Design review of a minibinder against a bacterial TerD domain

A loop tyrosine marks this site on the target, a bacterial TerD domain-containing protein. The site also includes a cluster of aspartates, a pair of asparagines and a hydrophobic patch.

Target sequence: MSVTLAKGGNVSLSKQAPNLTKVAVGLGWDVRTTTGADYDLDASALACGPNLKVLSDQHFVFYNNLRSPEGTIEHTGDNLTGEGEGDDEVVNVDLAATPPTITNIFFAVSIHDADARGQSFGQIRNAFIRVVDQQTGAELARYDLTEDASTETAMIFGELYRHGGEWKFRAIGQGYASGLAGIARDYGVNV

Starting binder, 84 residues: MLERFQAALARLMNHPEISLMGRQERFLRLARQVPDPEPGFALTKVHKRAAQPDWREYAARTVGPFLETEAGRRFVEELERAVQ

The predicted pose of the binder on its target:
Amino acid sequence: MSVTLAKGGNVSLSKQAPNLTKVAVGLGWDVRTTTGADYDLDASALACGPNLKVLSDQHFVFYNNLRSPEGTIEHTGDNLTGEGEGDDEVVNVDLAATPPTITNIFFAVSIHDADARGQSFGQIRNAFIRVVDQQTGAELARYDLTEDASTETAMIFGELYRHGGEWKFRAIGQGYASGLAGIARDYGVNV
Amino acid sequence: MLERFQAALARLMNHPEISLMGRQERFLRLARQVPDPEPGFALTKVHKRAAQPDWREYAARTVGPFLETEAGRRFVEELERAVQ
Repeated sequence: MSVTLAKGGNVSLSKQAPNLTKVAVGLGWDVRTTTGADYDLDASALACGPNLKVLSDQHFVFYNNLRSPEGTIEHTGDNLTGEGEGDDEVVNVDLAATPPTITNIFFAVSIHDADARGQSFGQIRNAFIRVVDQQTGAELARYDLTEDASTETAMIFGELYRHGGEWKFRAIGQGYASGLAGIARDYGVNV
Repeated sequence: MLERFQAALARLMNHPEISLMGRQERFLRLARQVPDPEPGFALTKVHKRAAQPDWREYAARTVGPFLETEAGRRFVEELERAVQ
């Protein structure tokens, strides 16, 4: 049974799925009709330690760095068949194999080259993040972003994190006018 | 021109002194300078695919013809300078 979260809410994934090992983190959105260049959104993941900074630049997983050094976080790549319903991009996470040095994994969506194209999250609707148990296909958690973010070009959607020996998911919904570079800087990625 | 483009992009993606974000910014800056927006967008899609194993073939069929134009040759020369 999926838990739908409000901004700032959280849920224990381990309690919902006691045998959980791997998740698929799905991110999706719709773009309102526009007259400019097509919108090109990208998902990314930032694998952090307790100081909430990435362990290395290679722990920033996105289209130019598809897999974390441990091999536990994988971006599924550019979706050339991104037609249809459901998740627009997916990041796979092997929670069971994730080393204890990684305590938080943040997930963001950014608009590719947004400033040059005059684009922002103001034209994005039905944005969501959801966590799916890869073994059963069950959706464990979901957060639907309902806020209008007309000045932001990237957003942190949510995080997977450890607490009390469990994996949990937290809905975040924090926008960045400084785009992906701003997120990267805040989380310790060299820019 | 295609082979030069492929070598320069591979150099950018593996550059020992340019950060992951720096690689992105350098490529996007150059793609924005292409006067015709359609080839500019196609270049950014090739850059996004550069971590995939089939990216050279993808580049050939999508931007190969553009790279033989005057604008395309200028773009390749600029990219080569950016990855030196």

All structures and binding effects described here were computed, and none was measured. The binder's second helix initially lay against target Tyr63 and the hydrophobic patch, while its third faced target Asp40, Asp42 and Asn64. Each variant was made from the best design so far, called the template.

Arg49Asp changed a third-helix arginine that grazed target Asp78. The variant was predicted to be a far worse binder than the template. It could not be placed reliably on the target, perhaps because the reversed charge was repelled by this acidic surface.

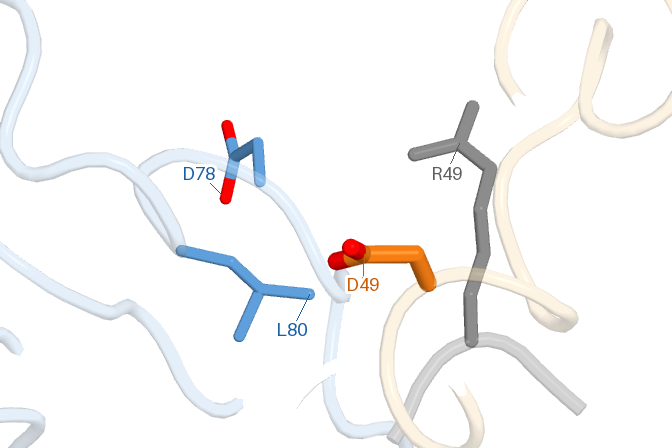
Arg49Asp near target Asp78 and Leu80, with the old side chain gray, the new one orange and target residues blue. These views use one predicted model apiece and draw its polar contacts as dashes; the text goes by what most predictions agree on, which may be fewer bonds.

Phe41Tyr and Ala51Val came together. Binder Phe41, in the third helix, rested on target Ala37 and Arg117, and binder Ala51, in the following loop, on target Asn64 and Leu66. Built from the template, this variant was modelled as the stronger binder and replaced it. Tyr41 lay against target Asp113 and Arg117, while Val51 kept alanine's partners. Binder Thr44 gained a hydrogen bond to target His112, and binder Lys45 reached target Asp40. The hydroxyl may have suited its charged surroundings and valine may have fitted more snugly, but neither mutation was tested alone.

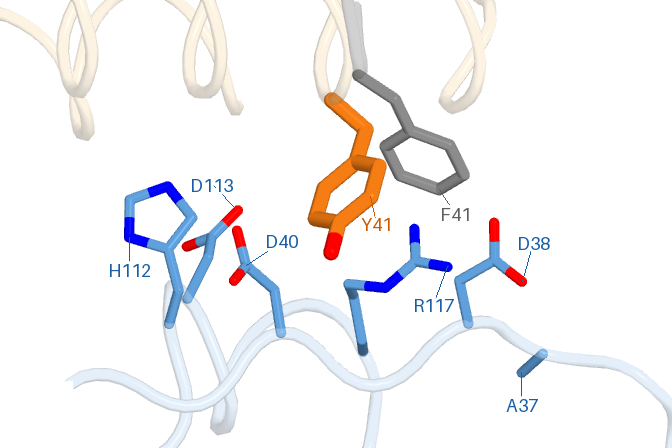
Phe41Tyr with target Ala37, Asp113 and Arg117.

Ser19Thr and Gln52Arg altered binder loops, where the serine skimmed target Asp57, Asn190 and Val191, and the glutamine target Leu66, Gly77 and Asp78. Their predicted affinity roughly equalled that of the template, which was retained. Arg52 met target Gly77 and binder Leu28 met target His112 and Asp113, possibly offsetting the loss of binder Thr44's hydrogen bond and binder Lys45's salt bridge to target Asp40.

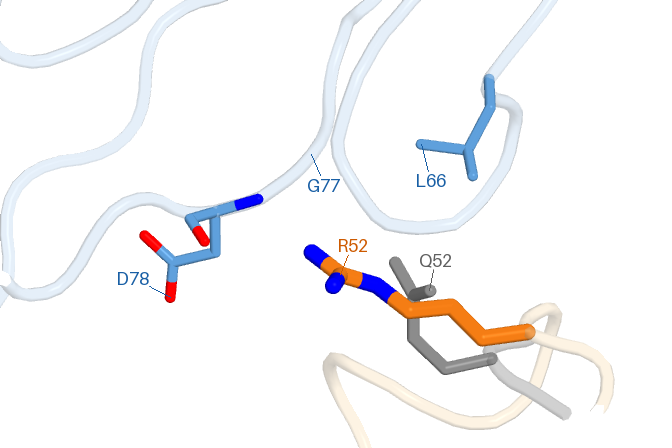
Gln52Arg beside target Leu66, Gly77 and Asp78.

Arg49Ile replaced the arginine at the fringe of target Asp78, Leu80 and Thr81. The variant was computed to be a worse binder than the template. Isoleucine packed against target Leu80, and binder Thr44 switched from target His112 to Arg117. Together with the aspartate result, this suggested that arginine's charge helped without close contact.

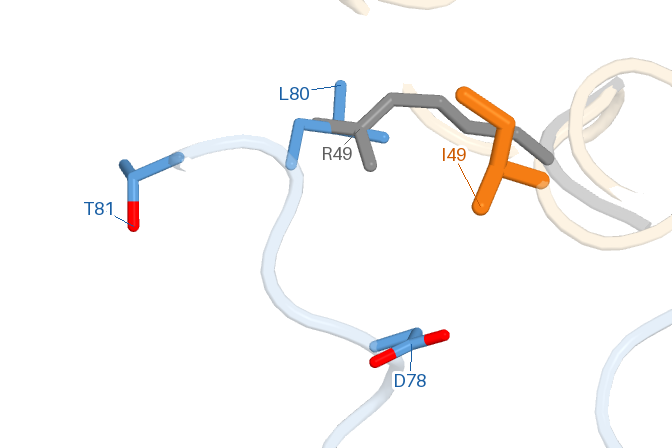
Arg49Ile beside target Asp78, Leu80 and Thr81.

Met21Phe was paired with His47Leu. The second-helix methionine touched target Phe60, Phe62, Ala181 and Val191, and the third-helix histidine hydrogen-bonded to target Asn64 through both backbone and side chain. Set against the template, the variant was the stronger predicted binder, and both mutations were carried forward. Phe21 kept methionine's partners and added target Leu180, Ala184 and Val189. Leu47 kept only the backbone bond, and binder Lys45 gained a salt bridge to target Asp38. Fuller coverage of the hydrophobic patch was a plausible reason, though Leu47 may also have contributed.

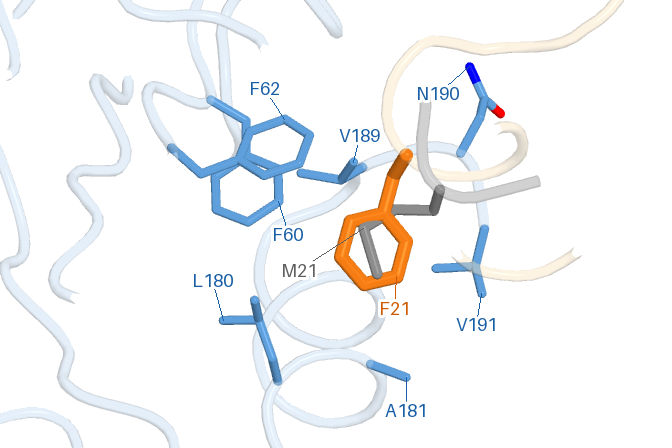
Met21Phe among target Phe60, Phe62, Leu180, Ala181, Val189 and Val191.

Tyr41Phe and Leu47Phe changed the tyrosine lying on target Asp113 and Arg117 and the leucine whose backbone bonded to target Asn64. The resulting computed affinity trailed the template's. Phe47 added packing against that asparagine, but Phe41 lost the aspartate. Binder Lys45 lost its bridge to target Asp38, and binder Ser19 its hydrogen bond to the backbone of target Asn190. These polar losses may have outweighed the new packing.

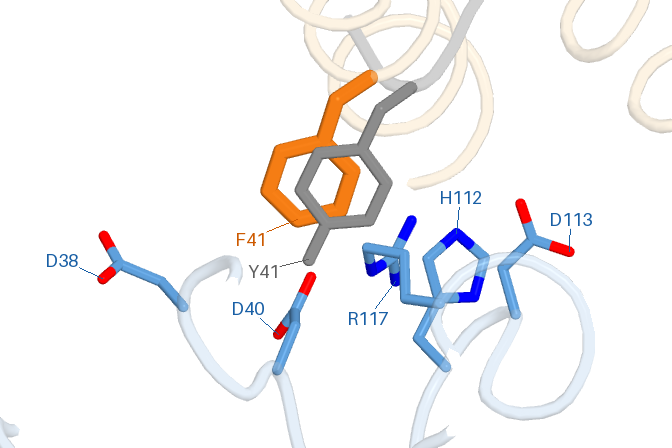
Tyr41Phe with target Asp38, Asp113 and Arg117.

Phe21Met and Tyr41Phe restored the starting residues at the hydrophobic patch and beside target Asp113 and Arg117. This variant was predicted to bind worse than the template. Met21 reached only target Phe60, Ala181 and Val191, and the preceding variant's polar losses recurred. That hinted at a role for the tyrosine hydroxyl, although reduced hydrophobic coverage could also have explained the result.

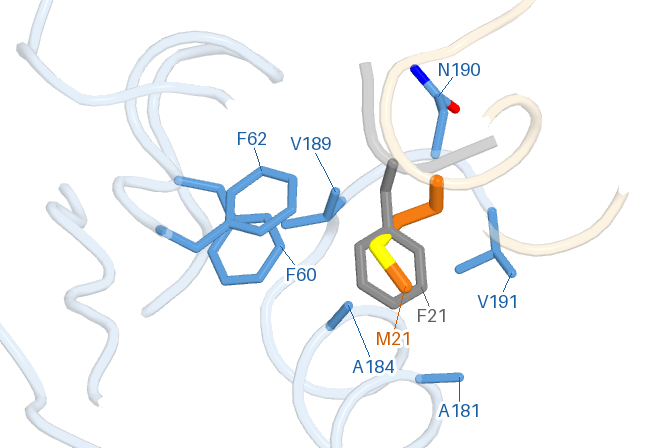
Phe21Met among target Phe60, Phe62, Ala181 and Val191.

Leu20Val and Arg49Trp replaced a second-helix leucine resting on target Asp57 and Asn65 and an arginine that now had no lasting target contact. Of variant and template, the variant was modelled as much the weaker binder. Val20 touched target Phe62 and Asn65, Trp49 lay on target Leu80, and binder Lys45 lost its bridge to target Asp38. Removing the positive charge probably hurt again, and valine's shorter reach may have added to the cost.

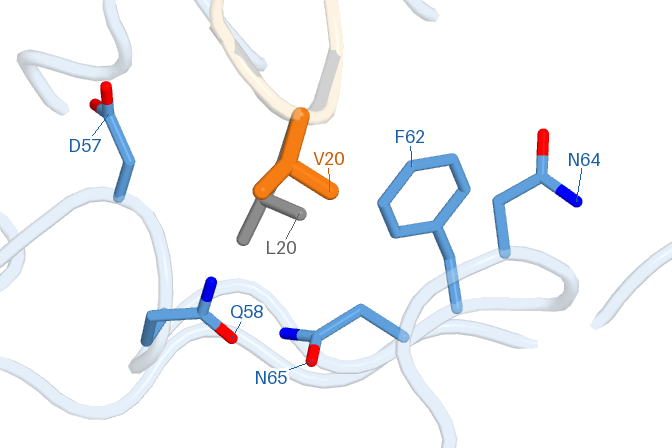
Leu20Val near target Asp57, Phe62 and Asn65.

Met13Val and Val51Asn both involved target Asn64, which the first-helix methionine touched and the loop valine contacted along with target Leu66. The expected affinity fell far below the template's. Asn51 hydrogen-bonded to the backbone of target Asn64, but Val13 scarcely reached that residue, and binder Phe21 lost target Phe62 and Val189. The new bond apparently could not repay the looser packing, though the blame could not be divided between the mutations.

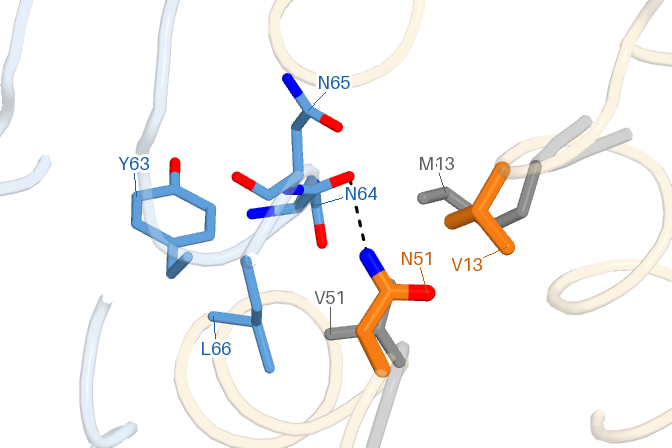
Val51Asn and Met13Val around target Tyr63, Asn64, Asn65 and Leu66.

Phe21Val and Glu25Lys changed the ring covering the hydrophobic patch and a glutamate, one helical turn away, that brushed target Ala181 and Val191. The variant was a far worse predicted binder than the template, with no dependable bound arrangement. Valine was probably too small for the patch, but the charge reversal may also have mattered.

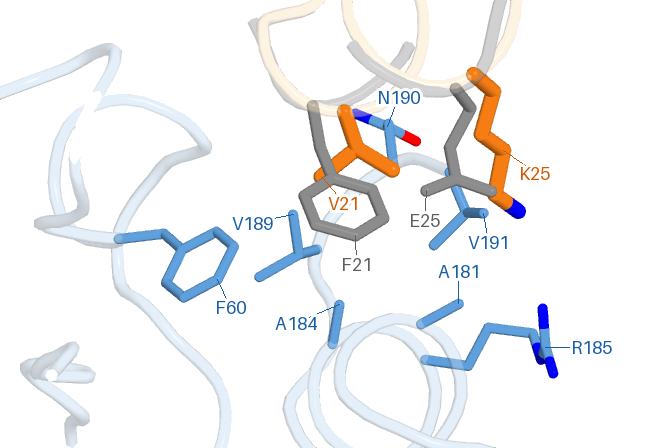
Phe21Val and Glu25Lys laid onto the template's pose, near target Phe60, Ala181, Arg185 and Val191.

Gln24Arg changed a second-helix glutamine hydrogen-bonded to target Tyr63. Compared with the template, the variant was computed to be the stronger binder and took its place. Arg24 kept a hydrogen bond and also lay against the tyrosine, although binder Lys48 lost its packing against target Asp40. Arginine's long, flat-ended, cationic side chain likely suited the aromatic ring and the generally acidic site.

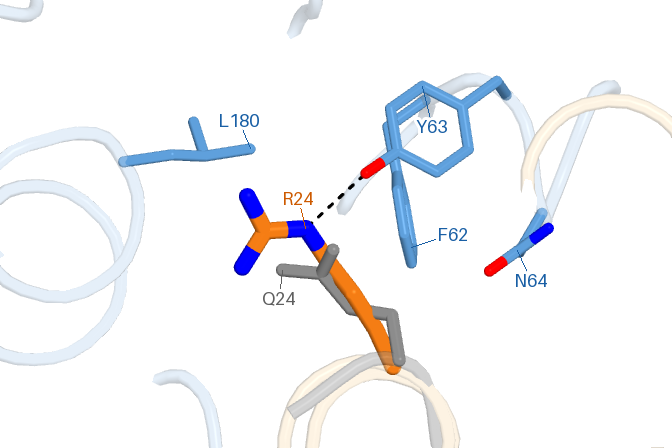
Gln24Arg with target Phe62, Tyr63 and Asn64.

Gly22Leu and Lys45His replaced a second-helix glycine just within reach of target Asn190 and Val191 and the third-helix lysine bridging target Asp38 and Asp40. The modelled affinity lagged far behind the template's. Leu22 gained no real contact, while His45 touched target Asp40 but formed neither salt bridge. The shorter, mostly neutral histidine was a likely cause, though it was not tested separately.

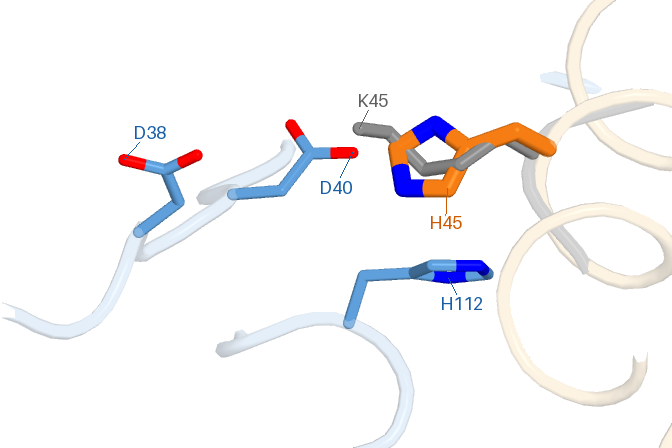
Lys45His beside target Asp38, Asp40 and His112.

Tyr41Thr removed the ring resting on target Asp113 and Arg117. The variant was expected to be a worse binder than the template. Thr41 only grazed the arginine, binder Thr44 moved its hydrogen bond from target His112 to Arg117, and binder Lys45 lost target Asp38. Tyrosine seemed both to supply contact and to keep its neighbours positioned.

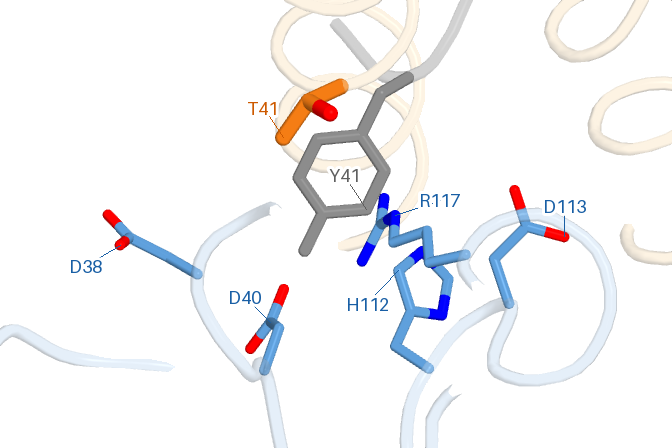
Tyr41Thr with target His112, Asp113 and Arg117.

Phe21Asp replaced the ring that spanned target Phe60, Phe62 and their aliphatic neighbours. Beside the template, this variant was by far the weaker predicted binder. No credible complex emerged, probably because burying a small charged group against nonpolar side chains is costly.

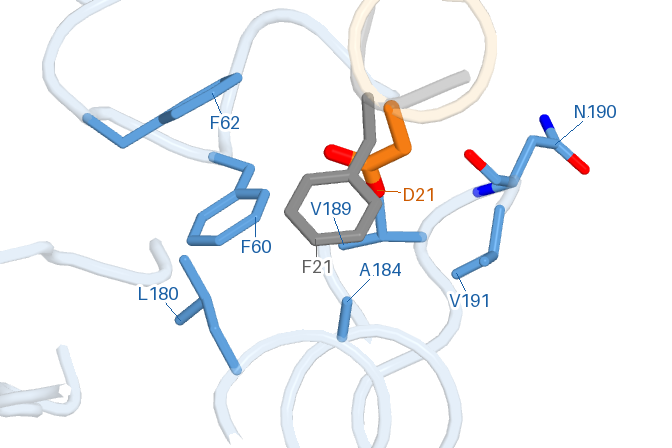
Phe21Asp laid onto the template's pose, among target Phe60, Phe62, Leu180 and Val189.

Leu20Arg changed the leucine then lying on target Asp57, Gln58 and Asn65. The affinity it conferred was predicted to trail the template's. Arg20 hydrogen-bonded to target Asn65 and touched Phe62, but left Asp57 and Gln58 and formed no salt bridge. Like valine, it may have fitted this spot less well than leucine.

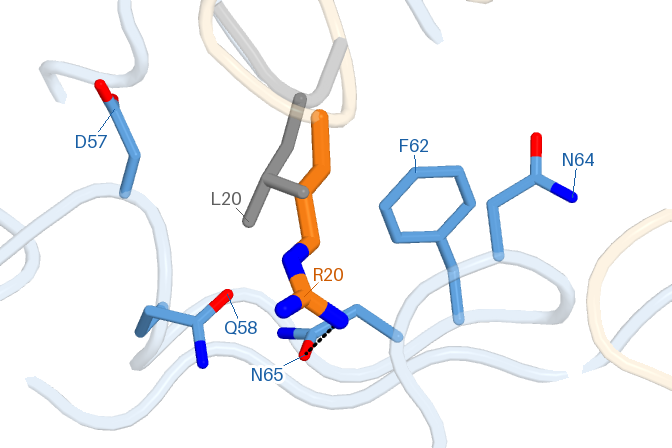
Leu20Arg near target Asp57, Gln58, Phe62 and Asn65.

The best design carried Met21Phe, Gln24Arg, Phe41Tyr, His47Leu and Ala51Val. It was predicted to bind far better than the starting design, with a confidently modelled interface.

Final sequence: MLERFQAALARLMNHPEISLFGRRERFLRLARQVPDPEPGYALTKVLKRAVQPDWREYAARTVGPFLETEAGRRFVEELERAVQ

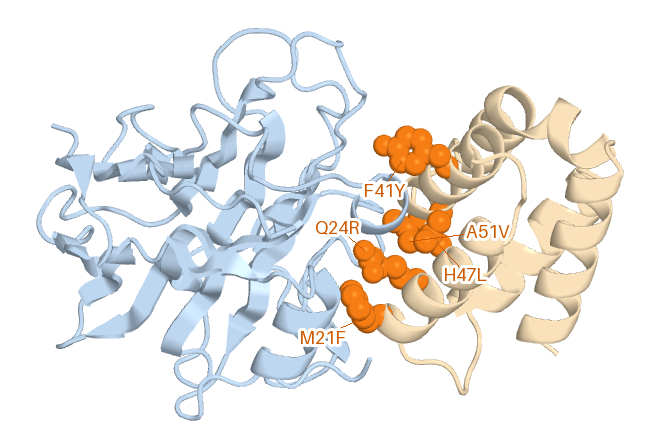
The final complex, with the target pale blue, the binder pale orange and the side chains that differ from the start as orange spheres.

The predictions favored a large hydrophobic residue, phenylalanine, at binder position 21 on the patch around target Phe60, arginine at 24 against target Tyr63, and tyrosine at 41 against target Asp113 and Arg117. They also favored a positively charged third helix, with binder Lys45 and the unvaried Lys48 pairing with the target's Asp38, Asp40 and Asp42 cluster, and binder Arg49 nearby. Along target Asn64 to Leu66, the preferred binder placed nonpolar Met13, Leu20 and Val51, plus a backbone hydrogen bond from position 47. The predictions argued against small or acidic residues at binder position 21, losing the ring at 41, removing positive charge at 49 and probably 45, and trading close packing for an extra hydrogen bond.